Editing a minibinder against a Chloroflexota ferredoxin subunit

The target was the non-heme iron oxygenase ferredoxin subunit from Chloroflexota.

Target sequence: MKANEFRPAQLKPGQVTRLHVDGEPVAVYNVDGVFFATHDHCTHARGPLSEGRLDGKKIICPWHDSCFDVTDGSVLCGPARKPVKTYQVTVAGEIARVE

Starting minibinder: SKRERVYRRLREILLKYGLSEQDARDKVEGFEYFVEEDGEEGAKEYVEYLIEFVEEDLSEEDRERFRRDMEELRKELYQ

Structure prediction before any mutation:
Amino acid sequence: MKANEFRPAQLKPGQVTRLHVDGEPVAVYNVDGVFFATHDHCTHARGPLSEGRLDGKKIICPWHDSCFDVTDGSVLCGPARKPVKTYQVTVAGEIARVE
Amino acid sequence: SKRERVYRRLREILLKYGLSEQDARDKVEGFEYFVEEDGEEGAKEYVEYLIEFVEEDLSEEDRERFRRDMEELRKELYQ
């Protein structure tokens, strides 16, 4: 299985995992059965979003509690000021691909 | 220690170029983390991140000076 792929059945609602797209760390989120992906590094100080807390569509960075909307990468609460990059998730059978 | 001197100087540079006290502390903590986790490569990547982050708010003149200060800092750590 490629570095940018995951098994949807193994990522339950409310869970976050990390994989790599072109060598960059990417966080993948299951929001009520729908998968979203952002760059893993918080734009405030590069804290790992995949180690944070997912609350609905909001990911809360574990370092300083900046938070982002995982559906579009927008900042919901500071200290971060800039959005995180988003990626597309395509589910095909038992495998999903992040690009 | 050399690391502590570099971290203190990084804080001073960030304050000089307009970050708040809290923001500078947060950035230095991030730098410390990646130095510990990834060594010289982590330090290099974090410096590149800081340059991109800070330059957006700087005049052209200050951008050139900031890049020099940051390169000197990185060289001091791994010379």

All structures and binding effects below came from calculation, not experiment.

Step 1 applied D26S/Y33S/F34W to the binder's second helix. The old residues had no assignable contacts, since the starting design had no reliable placement on the target. The variant was predicted to bind worse. It too lacked a defined pose, so contacts offered no explanation.

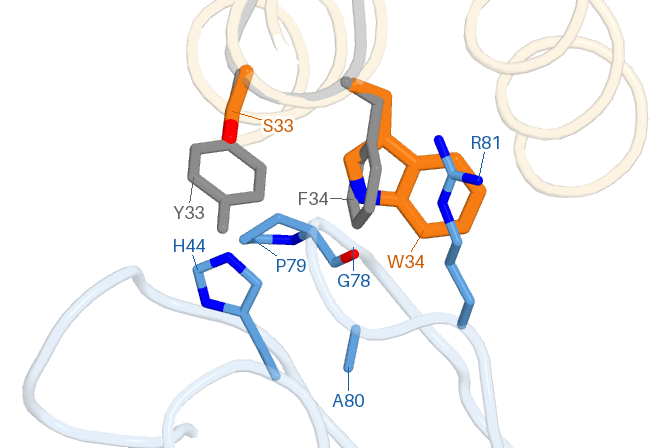
Y33S/F34W near target H44, P79 and R81, with the old binder laid onto the new pose, old side chains in gray, new ones in orange and target residues in blue. Throughout, dashed lines are the polar contacts of just the one model drawn; the text follows the consensus of the predictions, so the two can differ.

Step 2 tried D26S/K27M/E56R, spanning helices 2 and 3 of the still unplaced starting design. The calculation disfavored the combination. It shifted the charge at every edited site, but no dependable interface emerged.

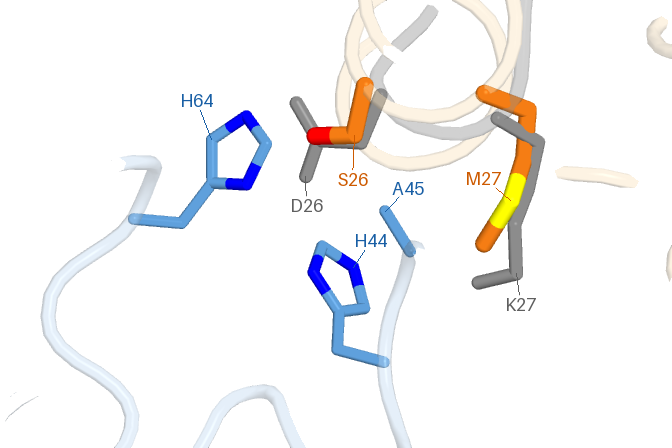
D26S/K27M with target H44, A45 and H64.

Step 3 made D26H alone, again with no known partner for the aspartate. This was predicted to be deleterious. The binder's position remained uncertain, and the starting design stayed the parent sequence.

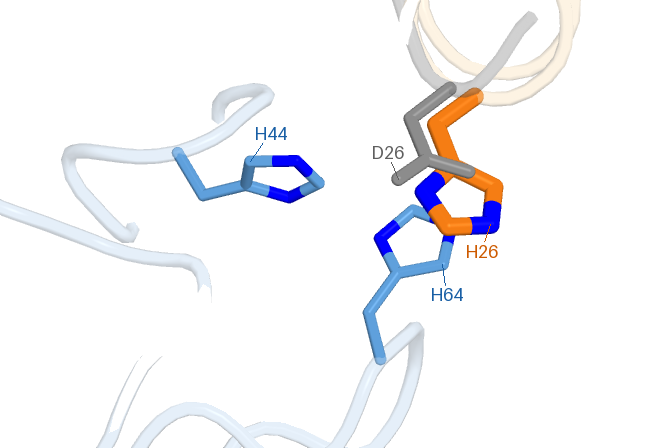
D26H with target H44 and H64.

Step 4 made F34W alone, enlarging a helix 2 ring that had no established contacts. The edit was predicted to be highly advantageous and entered the parent sequence. The binder now took a defined position, with W34 lying against target H41 and W63 and hydrogen bonding to the backbone of target R46. Tryptophan offers a broader face than phenylalanine and adds an NH donor, which together probably anchored the helix. In step 1, one or both serines had apparently cancelled this benefit.

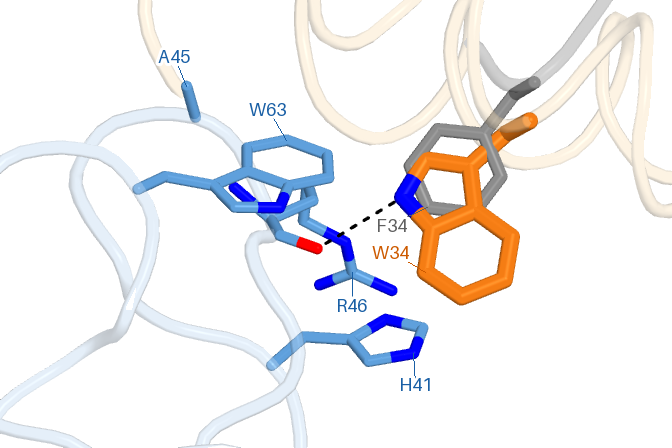
F34W with target H41, A45, R46 and W63.

Step 5 was Y49H, in helix 3. The tyrosine had hydrogen bonded to the backbone of target T43 and H44 and rested on target R46. Predicted binding was much worse. The pose became unreliable, suggesting that this particular parent depended on the reach or surface of the larger ring.

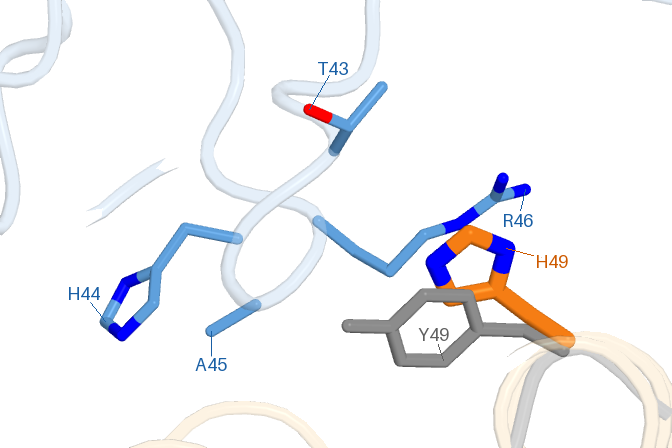
Y49H laid onto the earlier design's pose, with target T43, H44, A45 and R46.

Step 6 introduced K27Y in helix 2, where the lysine had lain along target H44 and A45 and hydrogen bonded to the H44 backbone. The calculation strongly disfavored it. No clear binding mode survived, perhaps because a bulky, rigid ring could not fit where a slender chain had approached the loop.

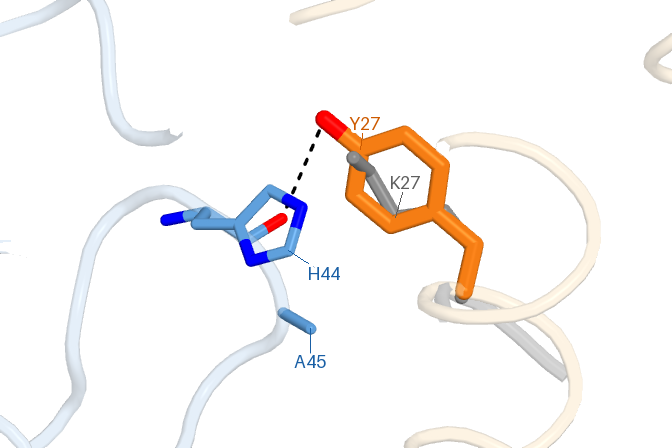
K27Y with target H44 and A45.

Step 7 combined D26N/W34Q/Y49Q. D26 had touched and hydrogen bonded to target H44 and H64, W34 had sat against target H41 and W63, and Y49 had bonded to the target's T43 and H44 backbone. The set was predicted to be severely damaging, and the binder lost its placement. Removing the tryptophan was a plausible cause given step 4, though the edits were not separated.

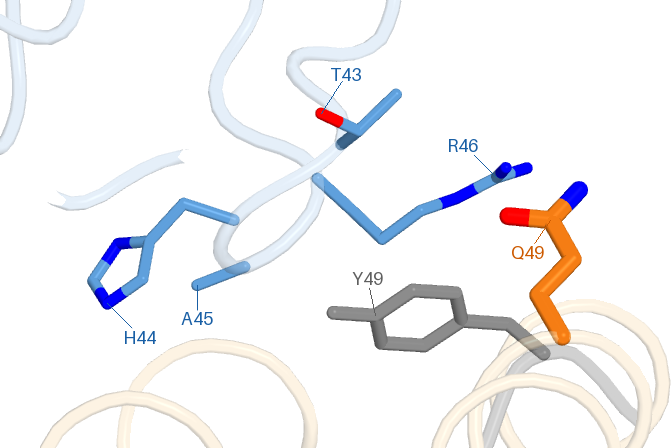
Y49Q laid onto the earlier design's pose, with target T43, H44, A45 and R46.

Step 8 tested E29D/Y46W/Y49D. E29 had only grazed target H64, while the binder's Y46 had covered target A45 and R46 and hydrogen bonded to the A45 backbone, with Y49 on the same loop. This variant was predicted to bind far worse. It had no trustworthy pose, possibly because both tyrosines facing that loop were replaced at once.

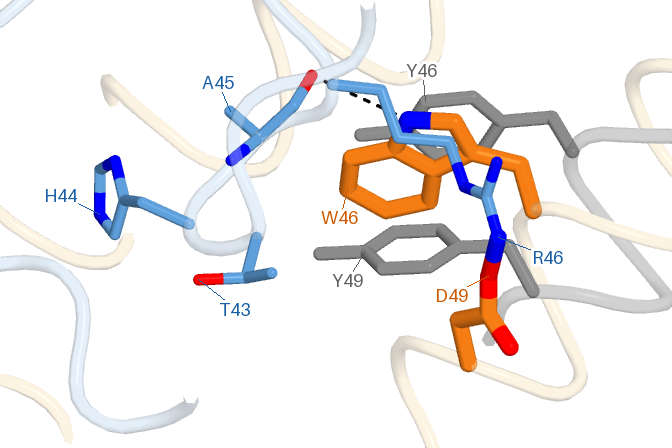
Y46W/Y49D with target T43, H44, A45 and R46.

Step 9 brought together D26H/K27Q/F53D. D26 had bonded to target H44 and H64, K27 had contacted target H44 and A45, and F53 in helix 3 had leaned on target K82. The calculation favored the set, which became the parent sequence. H26 packed against both target histidines, Q27 kept the bond to the H44 backbone, and D53 formed salt bridges with target R81 and K82. An acid plausibly suited that basic patch better than a phenyl ring, although no edit could be credited individually. D26H had been disfavored in step 3, but that binder lacked W34.

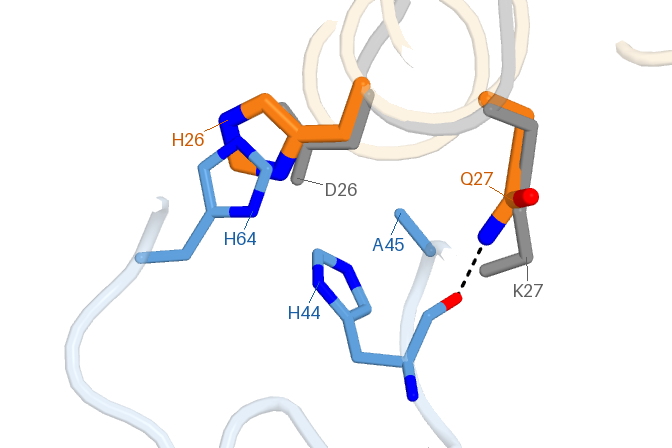
D26H/K27Q with target H44, A45 and H64.

Step 10 shortened the glutamine that bonded to the target's H44 backbone, through Q27N. The edit was predicted to be beneficial and was kept. N27 gave up that bond and settled against target A45, while binder D23 gained a hydrogen bond to target H44 and D53 lost its salt bridge to target R81. The shorter amide may have let helix 2 sit more comfortably against the loop.

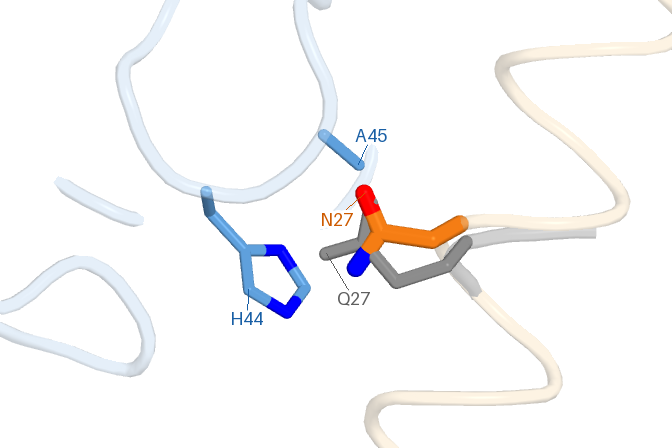
Q27N with target H44 and A45.

Step 11 revisited Y49H in the updated parent, where the tyrosine still bonded to the target's T43 and H44 backbone and lay on target R46. This time it was predicted to be neutral, and it was not retained. H49 kept the H44 bond and the R46 packing. Binder E52 gained a backbone hydrogen bond with target K82 and D53 regained target R81, but H26 lost a hydrogen bond to target H44, N27 left target A45, and binder E45 came close to the like charge of target E24. The edits accepted since step 5 had probably made the interface less reliant on the tyrosine.

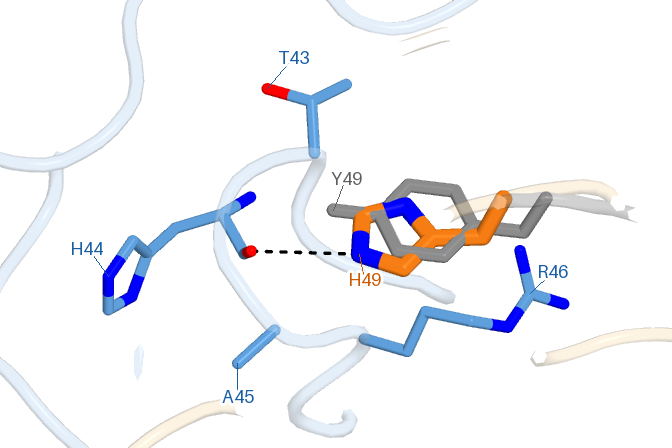
Y49H with target T43, H44, A45 and R46.

Step 12 made D23T in helix 2, replacing the aspartate that hydrogen bonded to target H44. The prediction was for much worse binding. T23 touched the histidine without bonding to it, and N27 lost contact with target A45. A carboxylate was likely a better partner for that imidazole than a short, branched, neutral side chain.

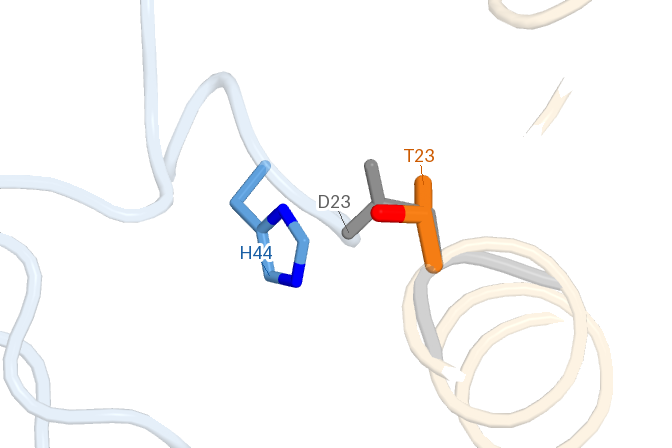
D23T with target H44.

Step 13 applied E29A/Y46H/D57W. E29 had brushed target H64, Y46 had engaged target A45 and R46, and D57 in helix 3 had no consistent partner. The combination was predicted to be strongly deleterious. The pose dissolved into uncertainty, and Y46H was a reasonable but unproven suspect, since it altered the best-connected of these residues.

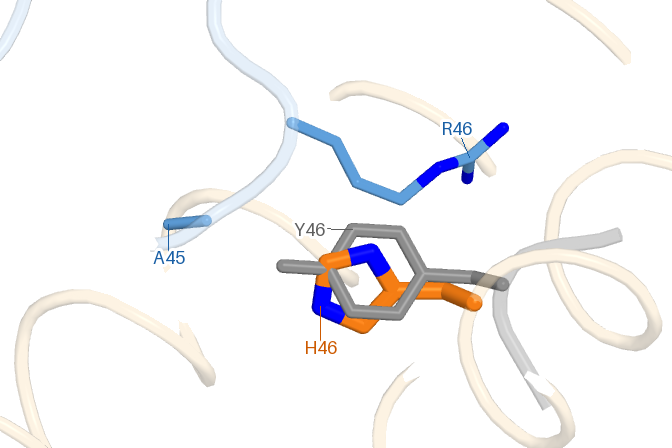
Y46H with target A45 and R46.

Step 14 isolated D57W, at that same loosely engaged aspartate. It was disfavored by the calculation. W57 made only glancing contact with target R81, and N27 came away from target A45. A large ring seemed to gain little here while removing negative charge near a basic patch. The loss was smaller than in step 13, implying that the other edits had contributed there.

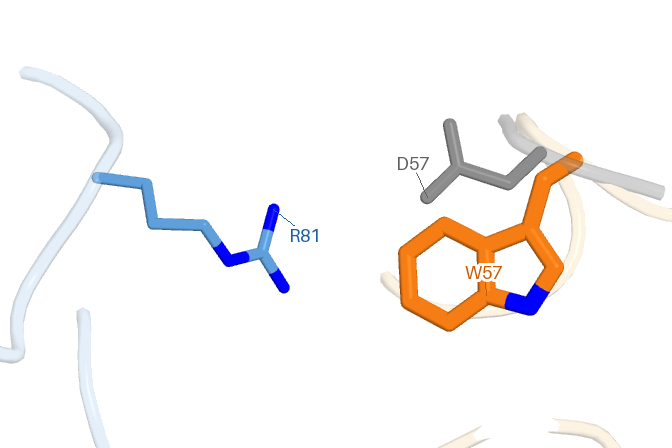
D57W with target R81.

Step 15 was E56V, at a helix 3 glutamate that formed a salt bridge with target K82. The edit was predicted to be very damaging. The binder could no longer be placed with confidence, which suggested that the charge pair helped hold this end of the helix, although valine's weaker helix preference might also have mattered.

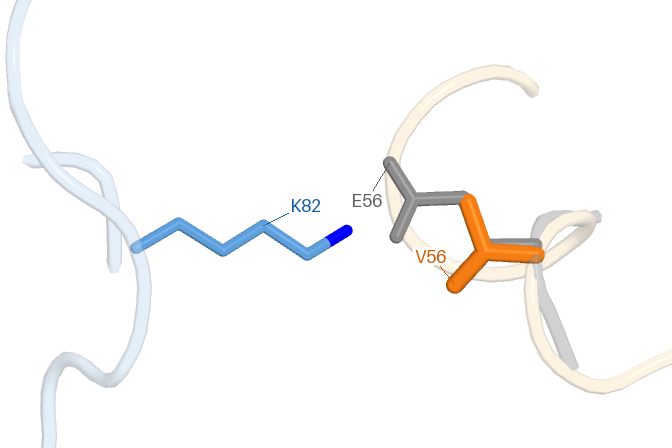
E56V laid onto the earlier design's pose, with target K82.

Step 16 introduced G30S in helix 2, where the glycine lightly touched target A45 and W63. The variant was predicted to bind far worse and had no settled pose. The glycine's sparse contacts probably understated its role, since the helix may have passed too close to the target to admit even a serine.

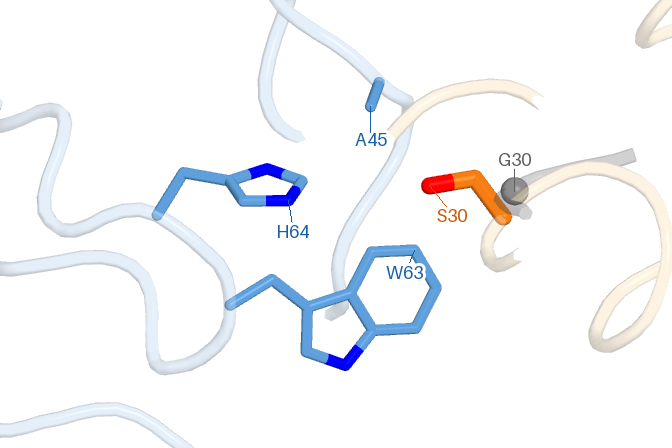
G30S with target A45, W63 and H64.

Step 17 combined D23E/N27Q/Y49H. D23 had bonded to target H44, N27 had rested on target A45, and Y49 had engaged target T43, H44 and R46. The set was predicted to be advantageous and became the parent sequence. E23 kept the bond to H44, Q27 and H49 both bonded to its backbone, and H49 still lay on R46. Target R46 also gained packing from W34 and a salt bridge from binder E45, and E52 made a backbone bond with target K82. H26 lost its hydrogen bond to H44, and D53 its salt bridge to K82. Since glutamine had earlier trailed asparagine and Y49H had been neutral, the gain may have come from the longer acid or from the edits fitting together.

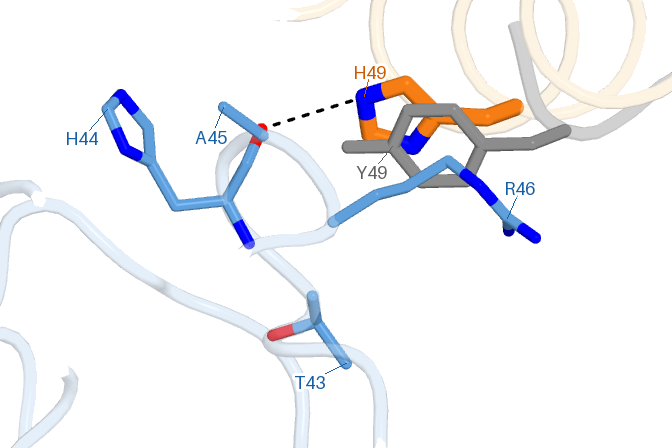
Y49H with target T43, H44, A45 and R46.

Step 18 made Y46F, removing the hydroxyl from the binder tyrosine that covered target A45 and R46 and bonded to the A45 backbone. Binding was predicted to be worse. F46 preserved the packing but not the hydrogen bond, the likeliest source of the loss. New contacts of Q27 with target A45 and D53 with target K82 did not compensate, and E56 packed less against K82.

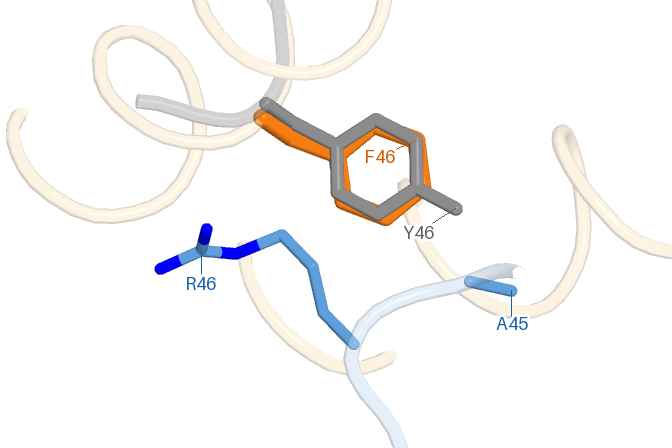
Y46F with target A45 and R46.

Step 19 tested E52A in helix 3, where the glutamate shared a backbone hydrogen bond with target K82. The calculation found it essentially neutral, and the parent sequence was unchanged. A52 kept the same bond, which apparently did not need the acidic side chain.

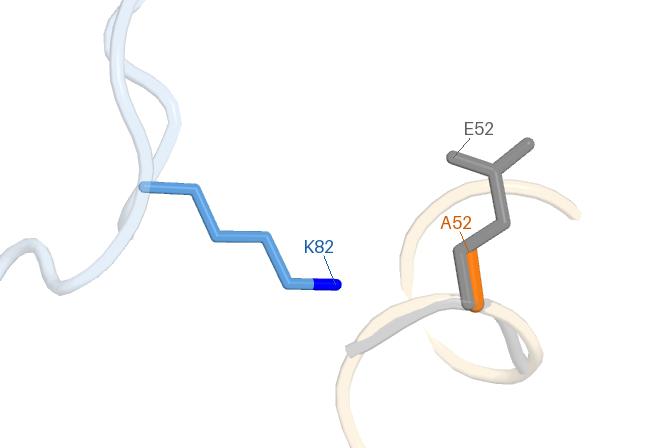
E52A with target K82.

The best design was that of step 17, carrying D23E/D26H/K27Q/F34W/Y49H/F53D. It had a well-defined modelled interface and was predicted to bind far better than the start.

Final minibinder: SKRERVYRRLREILLKYGLSEQEARHQVEGFEYWVEEDGEEGAKEYVEHLIEDVEEDLSEEDRERFRRDMEELRKELYQ

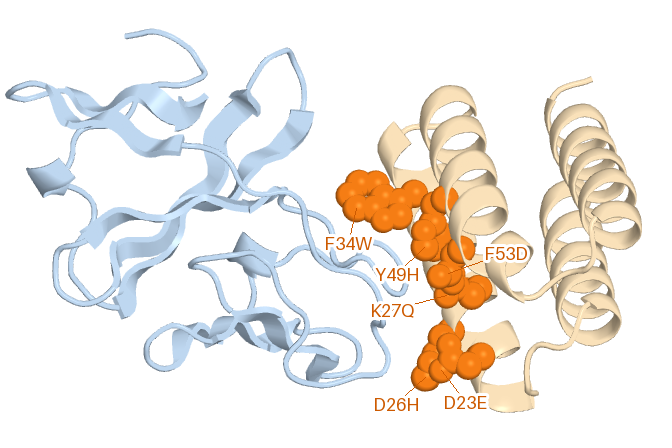
The final complex, with the target in pale blue, the binder in pale orange and side chains that differ from the start as orange spheres.

The predictions favored a binder that set helices 2 and 3 against the target's loops. Tryptophan at binder position 34 gave the clearest gain, packing on target H41, R46 and W63 and bonding to the R46 backbone, with Y33 also on W63. Around target H44, the favored arrangement was an acid at 23, histidine at 26 reaching target H64 as well, and asparagine or glutamine at 27. Position 46 preferred tyrosine, whose hydroxyl could reach the target's A45 backbone. Position 49 suited a hydrogen-bonding ring, with histidine acceptable only in the later backgrounds.

The target's basic residues were best met by acids, with binder E45 facing R46, D53 and D57 facing R81, and E56 facing K82, whereas position 52 tolerated alanine. The calculations argued against replacing G30 even with serine, placing a bulky ring at 27 or 57, trading the acid at 23 or 56 for a short branched residue, and removing the hydroxyl at 46.